# Reshaping a minibinder against mussel COL6A

The starting design is a 64-residue minibinder that lays two helices against COL6A from the mussel Mytilus edulis.

Target sequence: MYFADVVFLIDTSSSISQTQFQHSIDFVYNITNFLRIGTQDIQVSVVLYDKKPIGVFDFDTYITKQSLLNAIKHIHKGIGASTNTAKALDYSRALFNLQNGSRSNAEKVVVTLTDGDSDDRISTKHAAELLRNNNVTVYGVGVGDFTHGSEIFDIAGKSANVYTVGGFDYICNLVPIMVPVLGE

Starting binder: MTPEERAELRERLDRRYEDLFAQLAAAKKSGGGDAKRRIREIYAEYLEVQRGFAALHVADRRDR

Here is the predicted structure of the unmutated complex.
């Protein structure tokens, strides 16, 4: 009886190519395919961000697996601009309310998909800390450095919440790892 | 898994995590003919550390 409201924050900045973005979407799709989706299980929201966050759908927009997977499949990347991970994290903190379909008895989870190269690393770290201080579990996921000195670590707050690979073409290797993390 | 066993595994995973970081830094600095291959191997080993952390998340959740 694990209830979770999970939001994926997907970096769409200019440093992320269309191919790399497609790998990120495939990652979210494949994880979601193996999760128990429903009002008594896991609900998923997706936010894209570059200069600013753009909510694609809220936690209760797609409450069946089939409708959710179809929505994820059709997410597209625009041109992309700068990388404001701090604003995306702040936006996600505001998502956890009843108006957006967030459930009061559910775990609050943010999964940040990024290459760890945001515009303002200090602001990003602070935004992630605010989430954790508000009882939100934050995962740093993506490509690159996994050390204490990395931005992905700043986002995650601890080694146990950092999940990185050496390149975007390997991101789906994390699917069998992230499925139990997010849903079991 | 008992709380003590989880704590021991967490310490081992944290040590392995730090060791792999040191190996990654060394491989990038060396730049030798096998640096790219060694980096790929390090990320493969890191994947196993991540599997371990995932197992701890699941175990902690079941104990709640």
């Amino acid at each position: 009886m694990y209830f979770a409201d999970v939001v994926f924050l997907i970096d769409t900045s200019s440093s992320i190519s269309q191919t790399q973005f497609q790998h990120s979407i495939d990652f979210v799709y494949n994880i979601t395919n193996f999760l128990r989706i429903g009002t008594q299980d896991i609900q998923v929201s997706v936010v894209l961000y570059d200069k600013k966050p753009i909510g694609v759908f809220d936690f209760d927009t797609y409450i069946t697996k089939q409708s959710l997977l179809n929505a994820i499949k059709h997410i597209h990347k625009g041109i992309g601009a700068s990388t404001n991970t701090a604003k995306a994290l702040d936006y996600s903190r505001a998502l956890f309310n009843l108006q957006n379909g967030s459930r009061s008895n559910a775990e609050k989870v943010v999964v940040t998909l990024t290459d760890g190269d945001s515009d303002d690393r200090i602001s990003t770290k602070h935004a992630a800390e605010l989430l954790r201080n508000n009882n939100v579990t934050v995962y740093g996921v993506g490509v690159g450095d996994f050390t204490h000195g990395s931005e992905i670590f700043d986002i995650a707050g601890k080694s146990a919440n950092v999940y990185t690979v050496g390149g975007f073409d390997y991101i789906c290797n994390l699917v069998p790892i992230m499925v139990p993390v997010l849903g079991e | 898994m008992t709380p003590e066993e989880r704590a021991e595994l967490r310490e081992r995973l944290d040590r392995r995590y730090e060791d792999l970081f040191a190996q990654l830094a060394a491989a990038k600095k060396s730049g030798g003919g096998d640096a790219k291959r060694r980096i790929r191997e390090i990320y493969a080993e890191y994947l196993e550390v991540q599997r371990g952390f995932a197992a701890l998340h699941v175990a902690d959740r079941r104990d709640r």

The first helix covers target Phe146, His148 and Phe153. The second crosses the strand holding target Tyr163 and Thr164 and continues past target Ile177 and Val181. All structures and outcomes here are computed, not measured in experiments.

Each variant is compared with the parent sequence, the best design up to that point. Replacements are always in the binder, and target residues are labelled as such.

## Glutamate 18 to asparagine, phenylalanine 53 to methionine

Glu18 hydrogen-bonds to target His148, while Phe53 rests on target Ser159 and Ala160. Predicted affinity for this variant goes down. Neither new side chain keeps a steady contact, and His57 loses two hydrogen bonds while gaining another. Either replacement could be responsible.

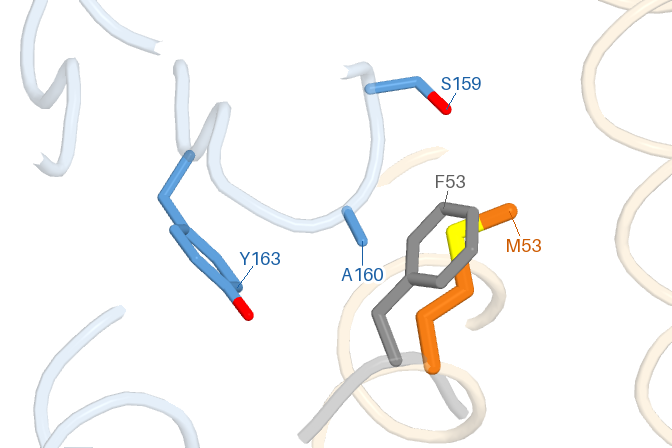
Phenylalanine 53 to methionine near target Ser159, Ala160 and Tyr163, with the old side chain gray, the new one orange and target residues blue. Here and below, any dashes link polar atoms that lie close in one sampled model; the text goes by what most predictions agree on, which may be fewer bonds.

## Histidine 57 to glutamine

His57 hydrogen-bonds to target Asn161, Tyr163 and the Ala160 backbone, and touches target Val181. The bottom line is poorer predicted binding. Gln57 engages only target Tyr139, suggesting that a flexible amide cannot hold the network organized by the histidine ring.

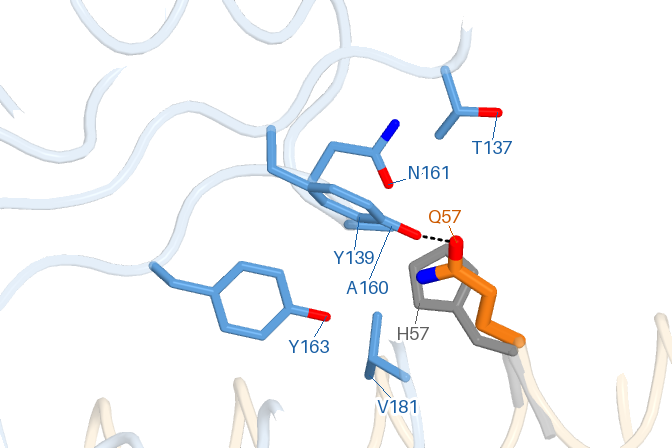
Histidine 57 to glutamine among target Tyr139, Ala160, Asn161, Tyr163 and Val181.

## Leucine 47 to phenylalanine

Leu47, in the second helix, leans on target Ile177. This variant is expected to bind on par with the parent sequence, which is retained. Phe47 meets the same residue, so the ring appears to fit without adding much.

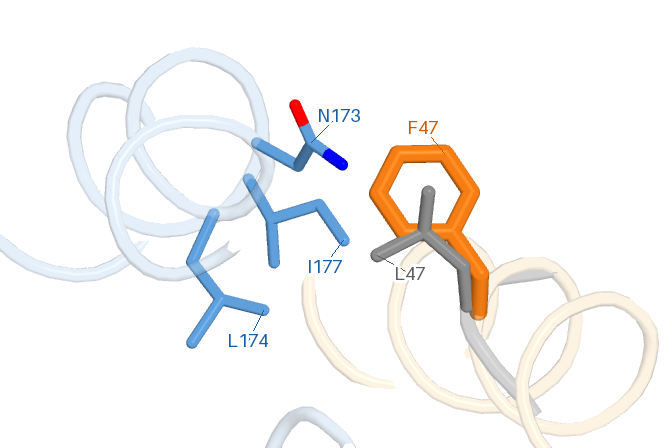
Leucine 47 to phenylalanine beside target Asn173, Leu174 and Ile177.

## Tyrosine 17 to glutamine, phenylalanine 53 to leucine

Tyr17 lies against target Phe146, Phe153 and Ser159 and hydrogen-bonds to the Phe146 backbone. Phe53 covers target Ser159 and Ala160. The prediction marks this variant as affinity-lowering. Gln17 only grazes the target and Leu53 finds no lasting partner, so both smaller side chains probably leave surface uncovered.

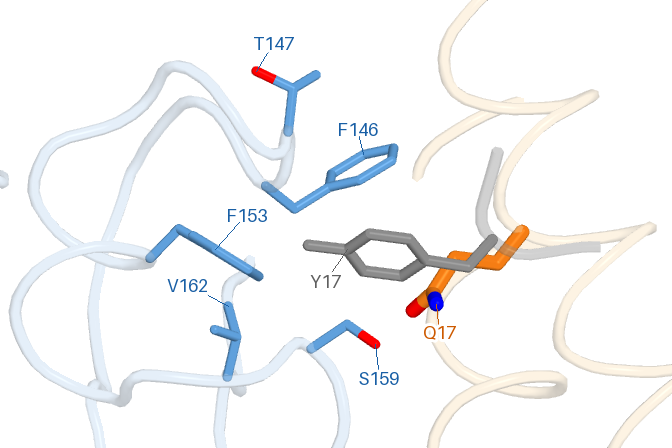
Tyrosine 17 to glutamine near target Phe146, Phe153 and Ser159.

## Arginine 51 to leucine

Arg51 sits against target Ile177. The variant is predicted to bind better and becomes the parent sequence. Leu51 keeps that contact, plausibly offering a better nonpolar match. The first helix also adjusts: Tyr17 moves its hydrogen bond to the target Val162 backbone, and Phe21 reaches target Phe153.

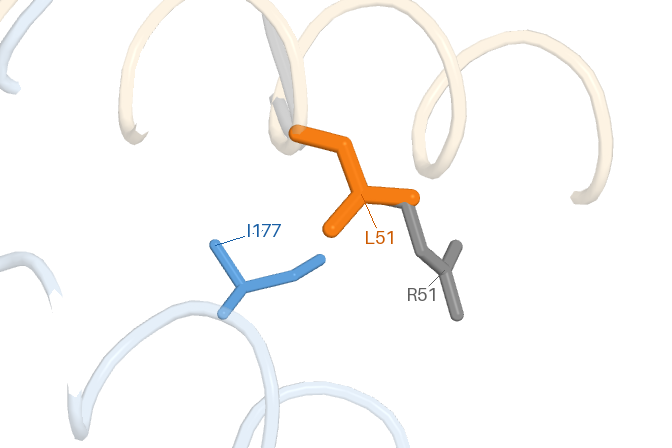
Arginine 51 to leucine beside target Ile177.

## Histidine 57 to glutamine, valine 58 to tyrosine

His57 holds its hydrogen-bond network, and neighbouring Val58 touches target Pro180 and Glu184. Per the model, the pair probably impairs recognition severely. No reliable binding arrangement emerges. Glutamine was already unfavorable alone, and the bulky tyrosine may compound the problem.

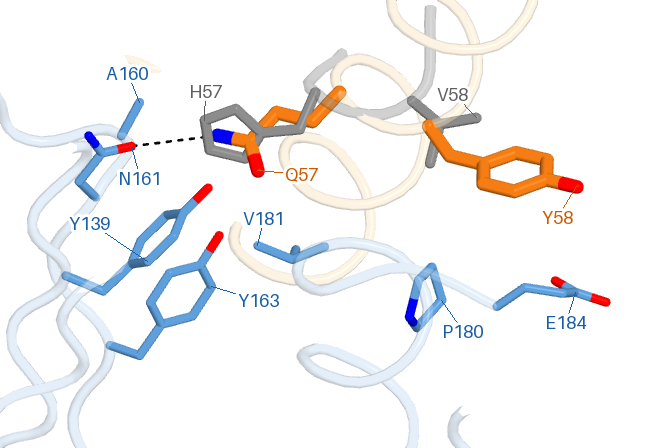
Histidine 57 to glutamine and valine 58 to tyrosine near target Asn161, Tyr163, Pro180 and Glu184.

## Lysine 28 to methionine

Lys28, in the first helix, forms a salt bridge with target Asp145. Predicted affinity falls sharply, and the binder can no longer be placed with confidence. Methionine is similarly long but uncharged, which suggests that the charge pairing helps position this helix.

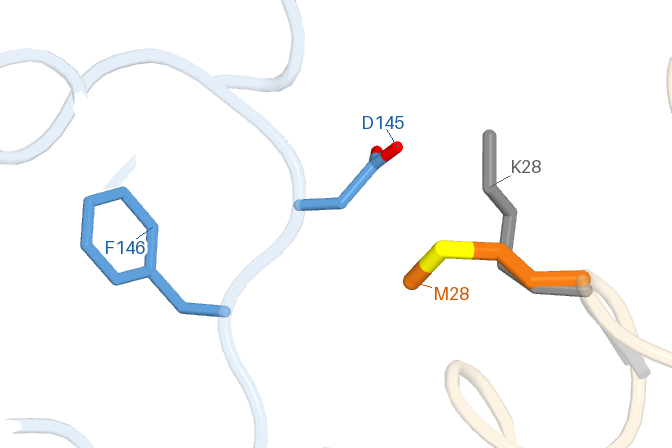
Lysine 28 to methionine near target Asp145 and Phe146.

## Leucine 51 to valine

Leu51 rests on target Ile177. The result is poorer predicted binding. Val51 touches the same residue, so the contacts do not explain the loss. Valine's shorter reach and lower helix propensity are possible causes.

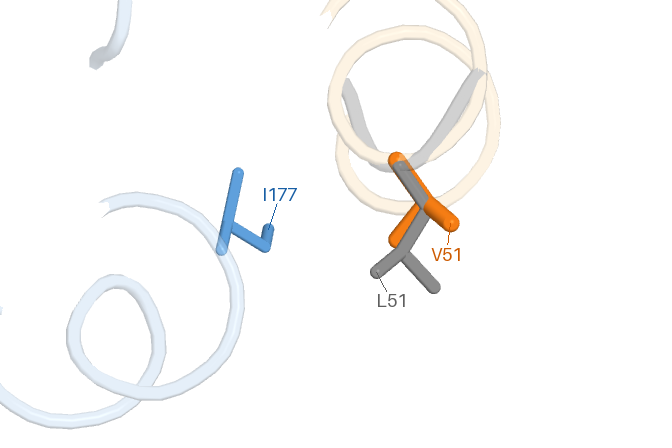
Leucine 51 to valine beside target Ile177.

## Phenylalanine 21 to tyrosine

Phe21 nestles against target Phe146, Thr147 and Phe153. This variant is expected to bind more weakly than the parent sequence. Tyr21 gains a hydrogen bond to target His148 but leaves target Phe153, while Tyr17 and Tyr43 each lose a hydrogen bond. Accommodating the hydroxyl may cost more than it returns.

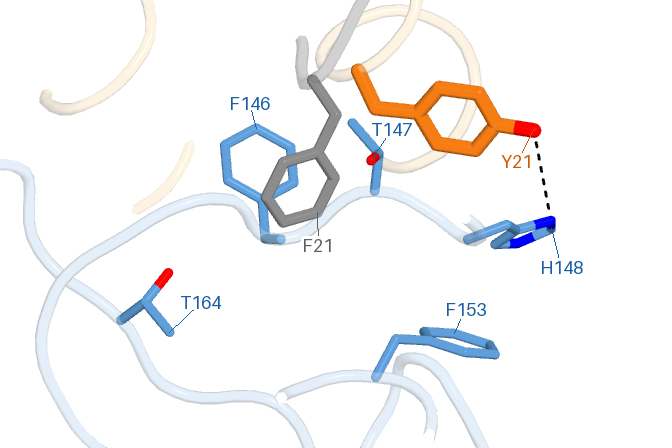
Phenylalanine 21 to tyrosine among target Phe146, Thr147, His148 and Phe153.

## Arginine 61 to glutamate

Near the end of the second helix, Arg61 touches target Tyr2 and hydrogen-bonds to the backbone of target Pro180 and Val181. The model classes this variant as strongly affinity-lowering and finds no dependable complex. Glutamate cannot donate hydrogen bonds to backbone carbonyls, and nearby target Glu184 may repel it.

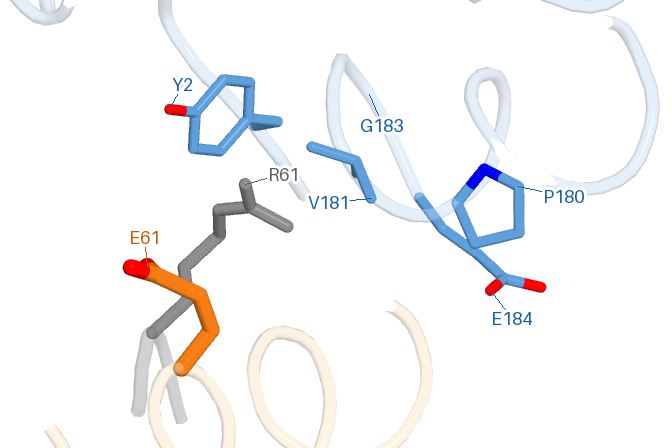
Arginine 61 to glutamate near target Tyr2, Pro180, Val181 and Glu184.

## Tyrosine 46 to isoleucine, leucine 47 to phenylalanine

In the current parent sequence, Tyr46 only brushes target Phe146 and Thr164, and Leu47 contacts target Asn173. The variant is predicted to bind far better, and both replacements carry forward.

Ile46 makes just a glancing contact with target Thr164, while Phe47 settles on target Ile177. Removing an underused ring may let its neighbour fit better, but the contacts hardly explain so large a gain. Phe47 alone was neutral in an earlier parent and Ile46 is untested alone, so the credit belongs to the pair.

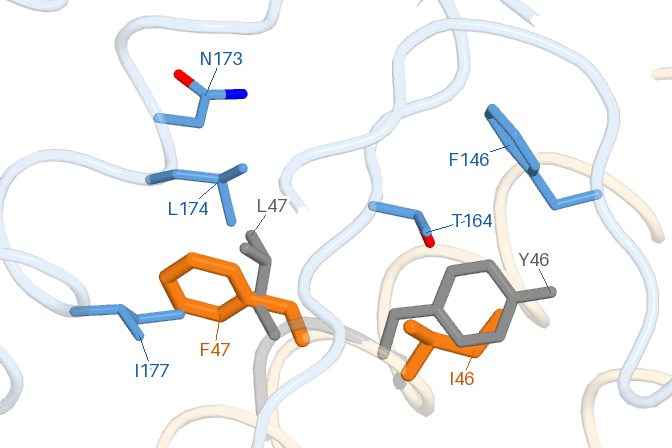
Tyrosine 46 to isoleucine and leucine 47 to phenylalanine near target Phe146, Thr164, Asn173 and Ile177.

## Isoleucine 46 to leucine

Ile46 skims target Thr164. Per the model, this replacement probably leaves recognition intact, and the parent sequence keeps isoleucine. Leu46 has no steady partner, suggesting that direct contact from this position now matters little.

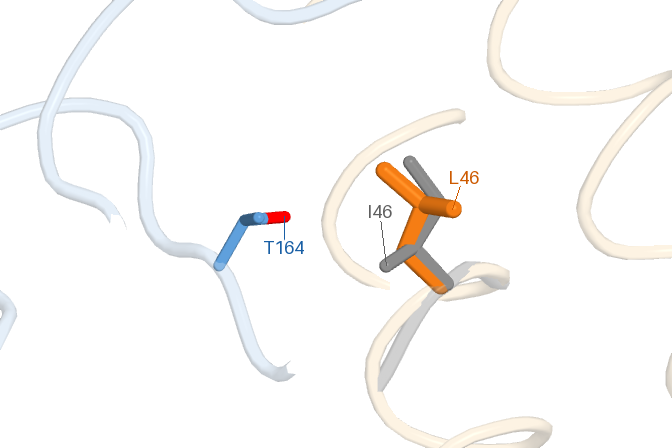
Isoleucine 46 to leucine near target Thr164.

## Tyrosine 17 to arginine, leucine 51 to arginine

Tyr17 lies on target Ser159 and Val162, hydrogen-bonding to the latter's backbone, and Leu51 contacts target Ile177. Predicted affinity goes up, making this the parent sequence.

Arg17 lies against target Phe153 and hydrogen-bonds to target Ser159 and the backbones of Ser159 and Val162. Asp14 gains bonds to target His148 and Ser159, whereas the restored Arg51 scarcely reaches target Ile177. Arginine's multiple donors seem suited to the site facing position 17, though the two replacements are not separated here.

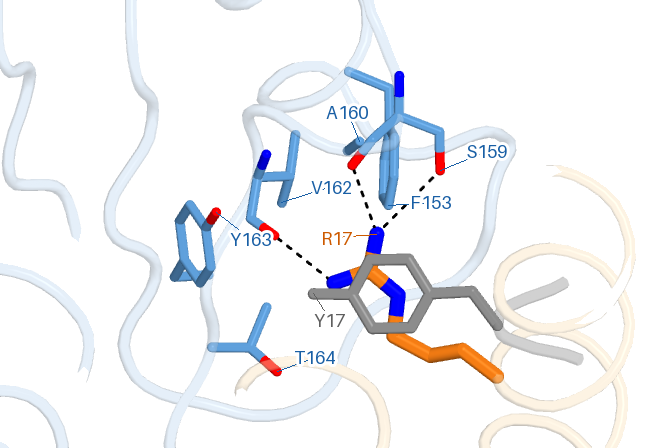
Tyrosine 17 to arginine near target Phe153, Ser159 and Val162.

## Phenylalanine 53 to leucine, valine 58 to glutamate

Phe53 covers target Ala160 and Tyr163, and Val58 touches target Pro180. The bottom line is much poorer predicted binding. The binder adopts a different position, with Leu53 against target His76 and Glu58 lacking a stable partner. Losing the ring and putting a charge against proline may both disfavor the original arrangement.

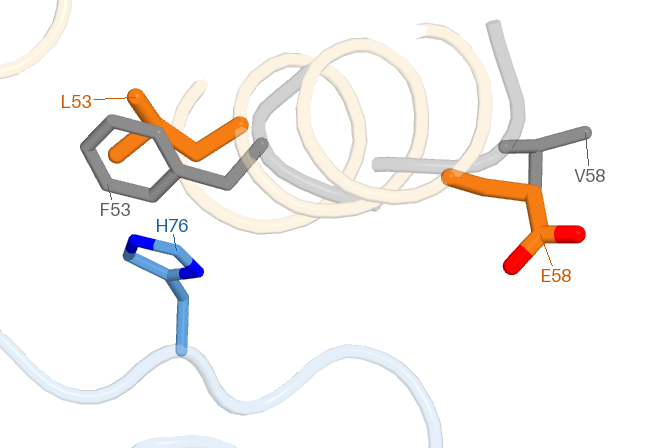
Phenylalanine 53 to leucine and valine 58 to glutamate with target His76, the old binder overlaid on the new position.

## Aspartate 14 to phenylalanine, glutamine 50 to histidine

Asp14 hydrogen-bonds to target His148 and Ser159. Gln50 rests on target Tyr163 and bonds to both the backbone and side chain of target Thr164. This variant is expected to bind more weakly than the parent sequence. Phe14 touches the same partners without hydrogen bonds, His50 keeps only the backbone bond, and Arg64 loses its salt bridge to target Glu107. The added packing apparently fails to repay these polar losses.

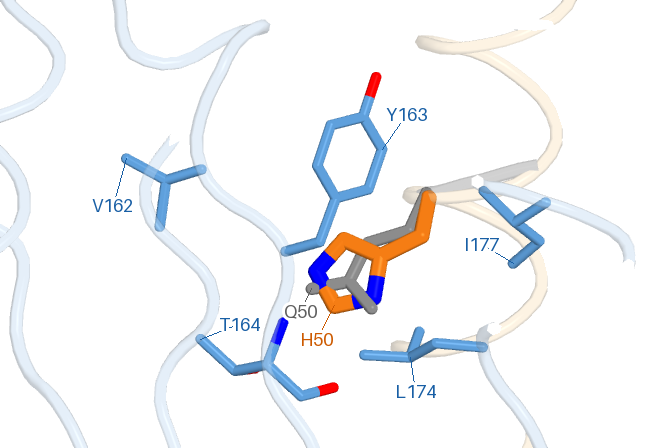
Glutamine 50 to histidine near target Tyr163 and Thr164.

## The resulting design

The best design overall is the variant that introduces Arg17 and restores Arg51.

Final binder: MTPEERAELRERLDRRREDLFAQLAAAKKSGGGDAKRRIREIYAEIFEVQRGFAALHVADRRDR

It differs from the start at Arg17, Ile46 and Phe47. Its modelled interface is confident, and its predicted binding is far better.

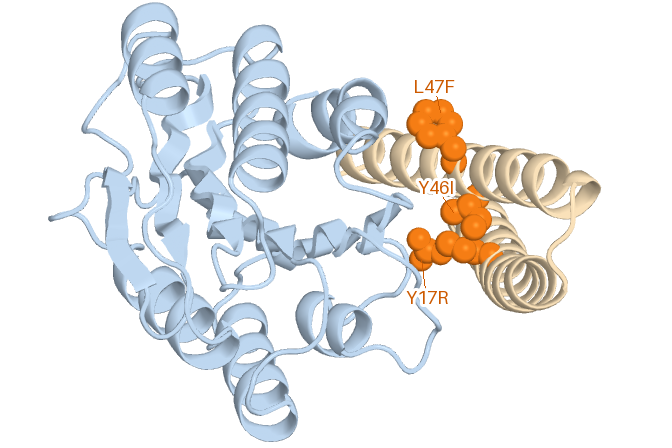
The final complex, with the target pale blue, the binder pale orange and side chains that differ from the start as orange spheres.

## What this target wants from a binder

Along the first helix, the predictions favor a hydrogen-bond acceptor at position 14 and arginine at 17 around target Ser159, phenylalanine at 21 against target Phe146 and Phe153, and a positive charge at 28 facing target Asp145.

Along the second, they favor an aliphatic residue at 46 paired with phenylalanine at 47 by target Ile177. Gln50 bonds to target Thr164, Phe53 covers target Ala160 and Tyr163, and the small, nonpolar Val58 meets target Pro180, although these three were only changed alongside other positions. Single replacements give firmer support for His57 by target Asn161 and Tyr163, and for Arg61 against the target backbone. Position 51 prefers leucine in direct comparisons but accepts arginine in the best design.

The predictions argue against neutralizing Lys28, reversing the charge of Arg61, replacing His57 with glutamine, adding a hydroxyl to Phe21 or shortening position 51 to valine. Variants that give up the Phe53 ring also consistently fare worse in the model.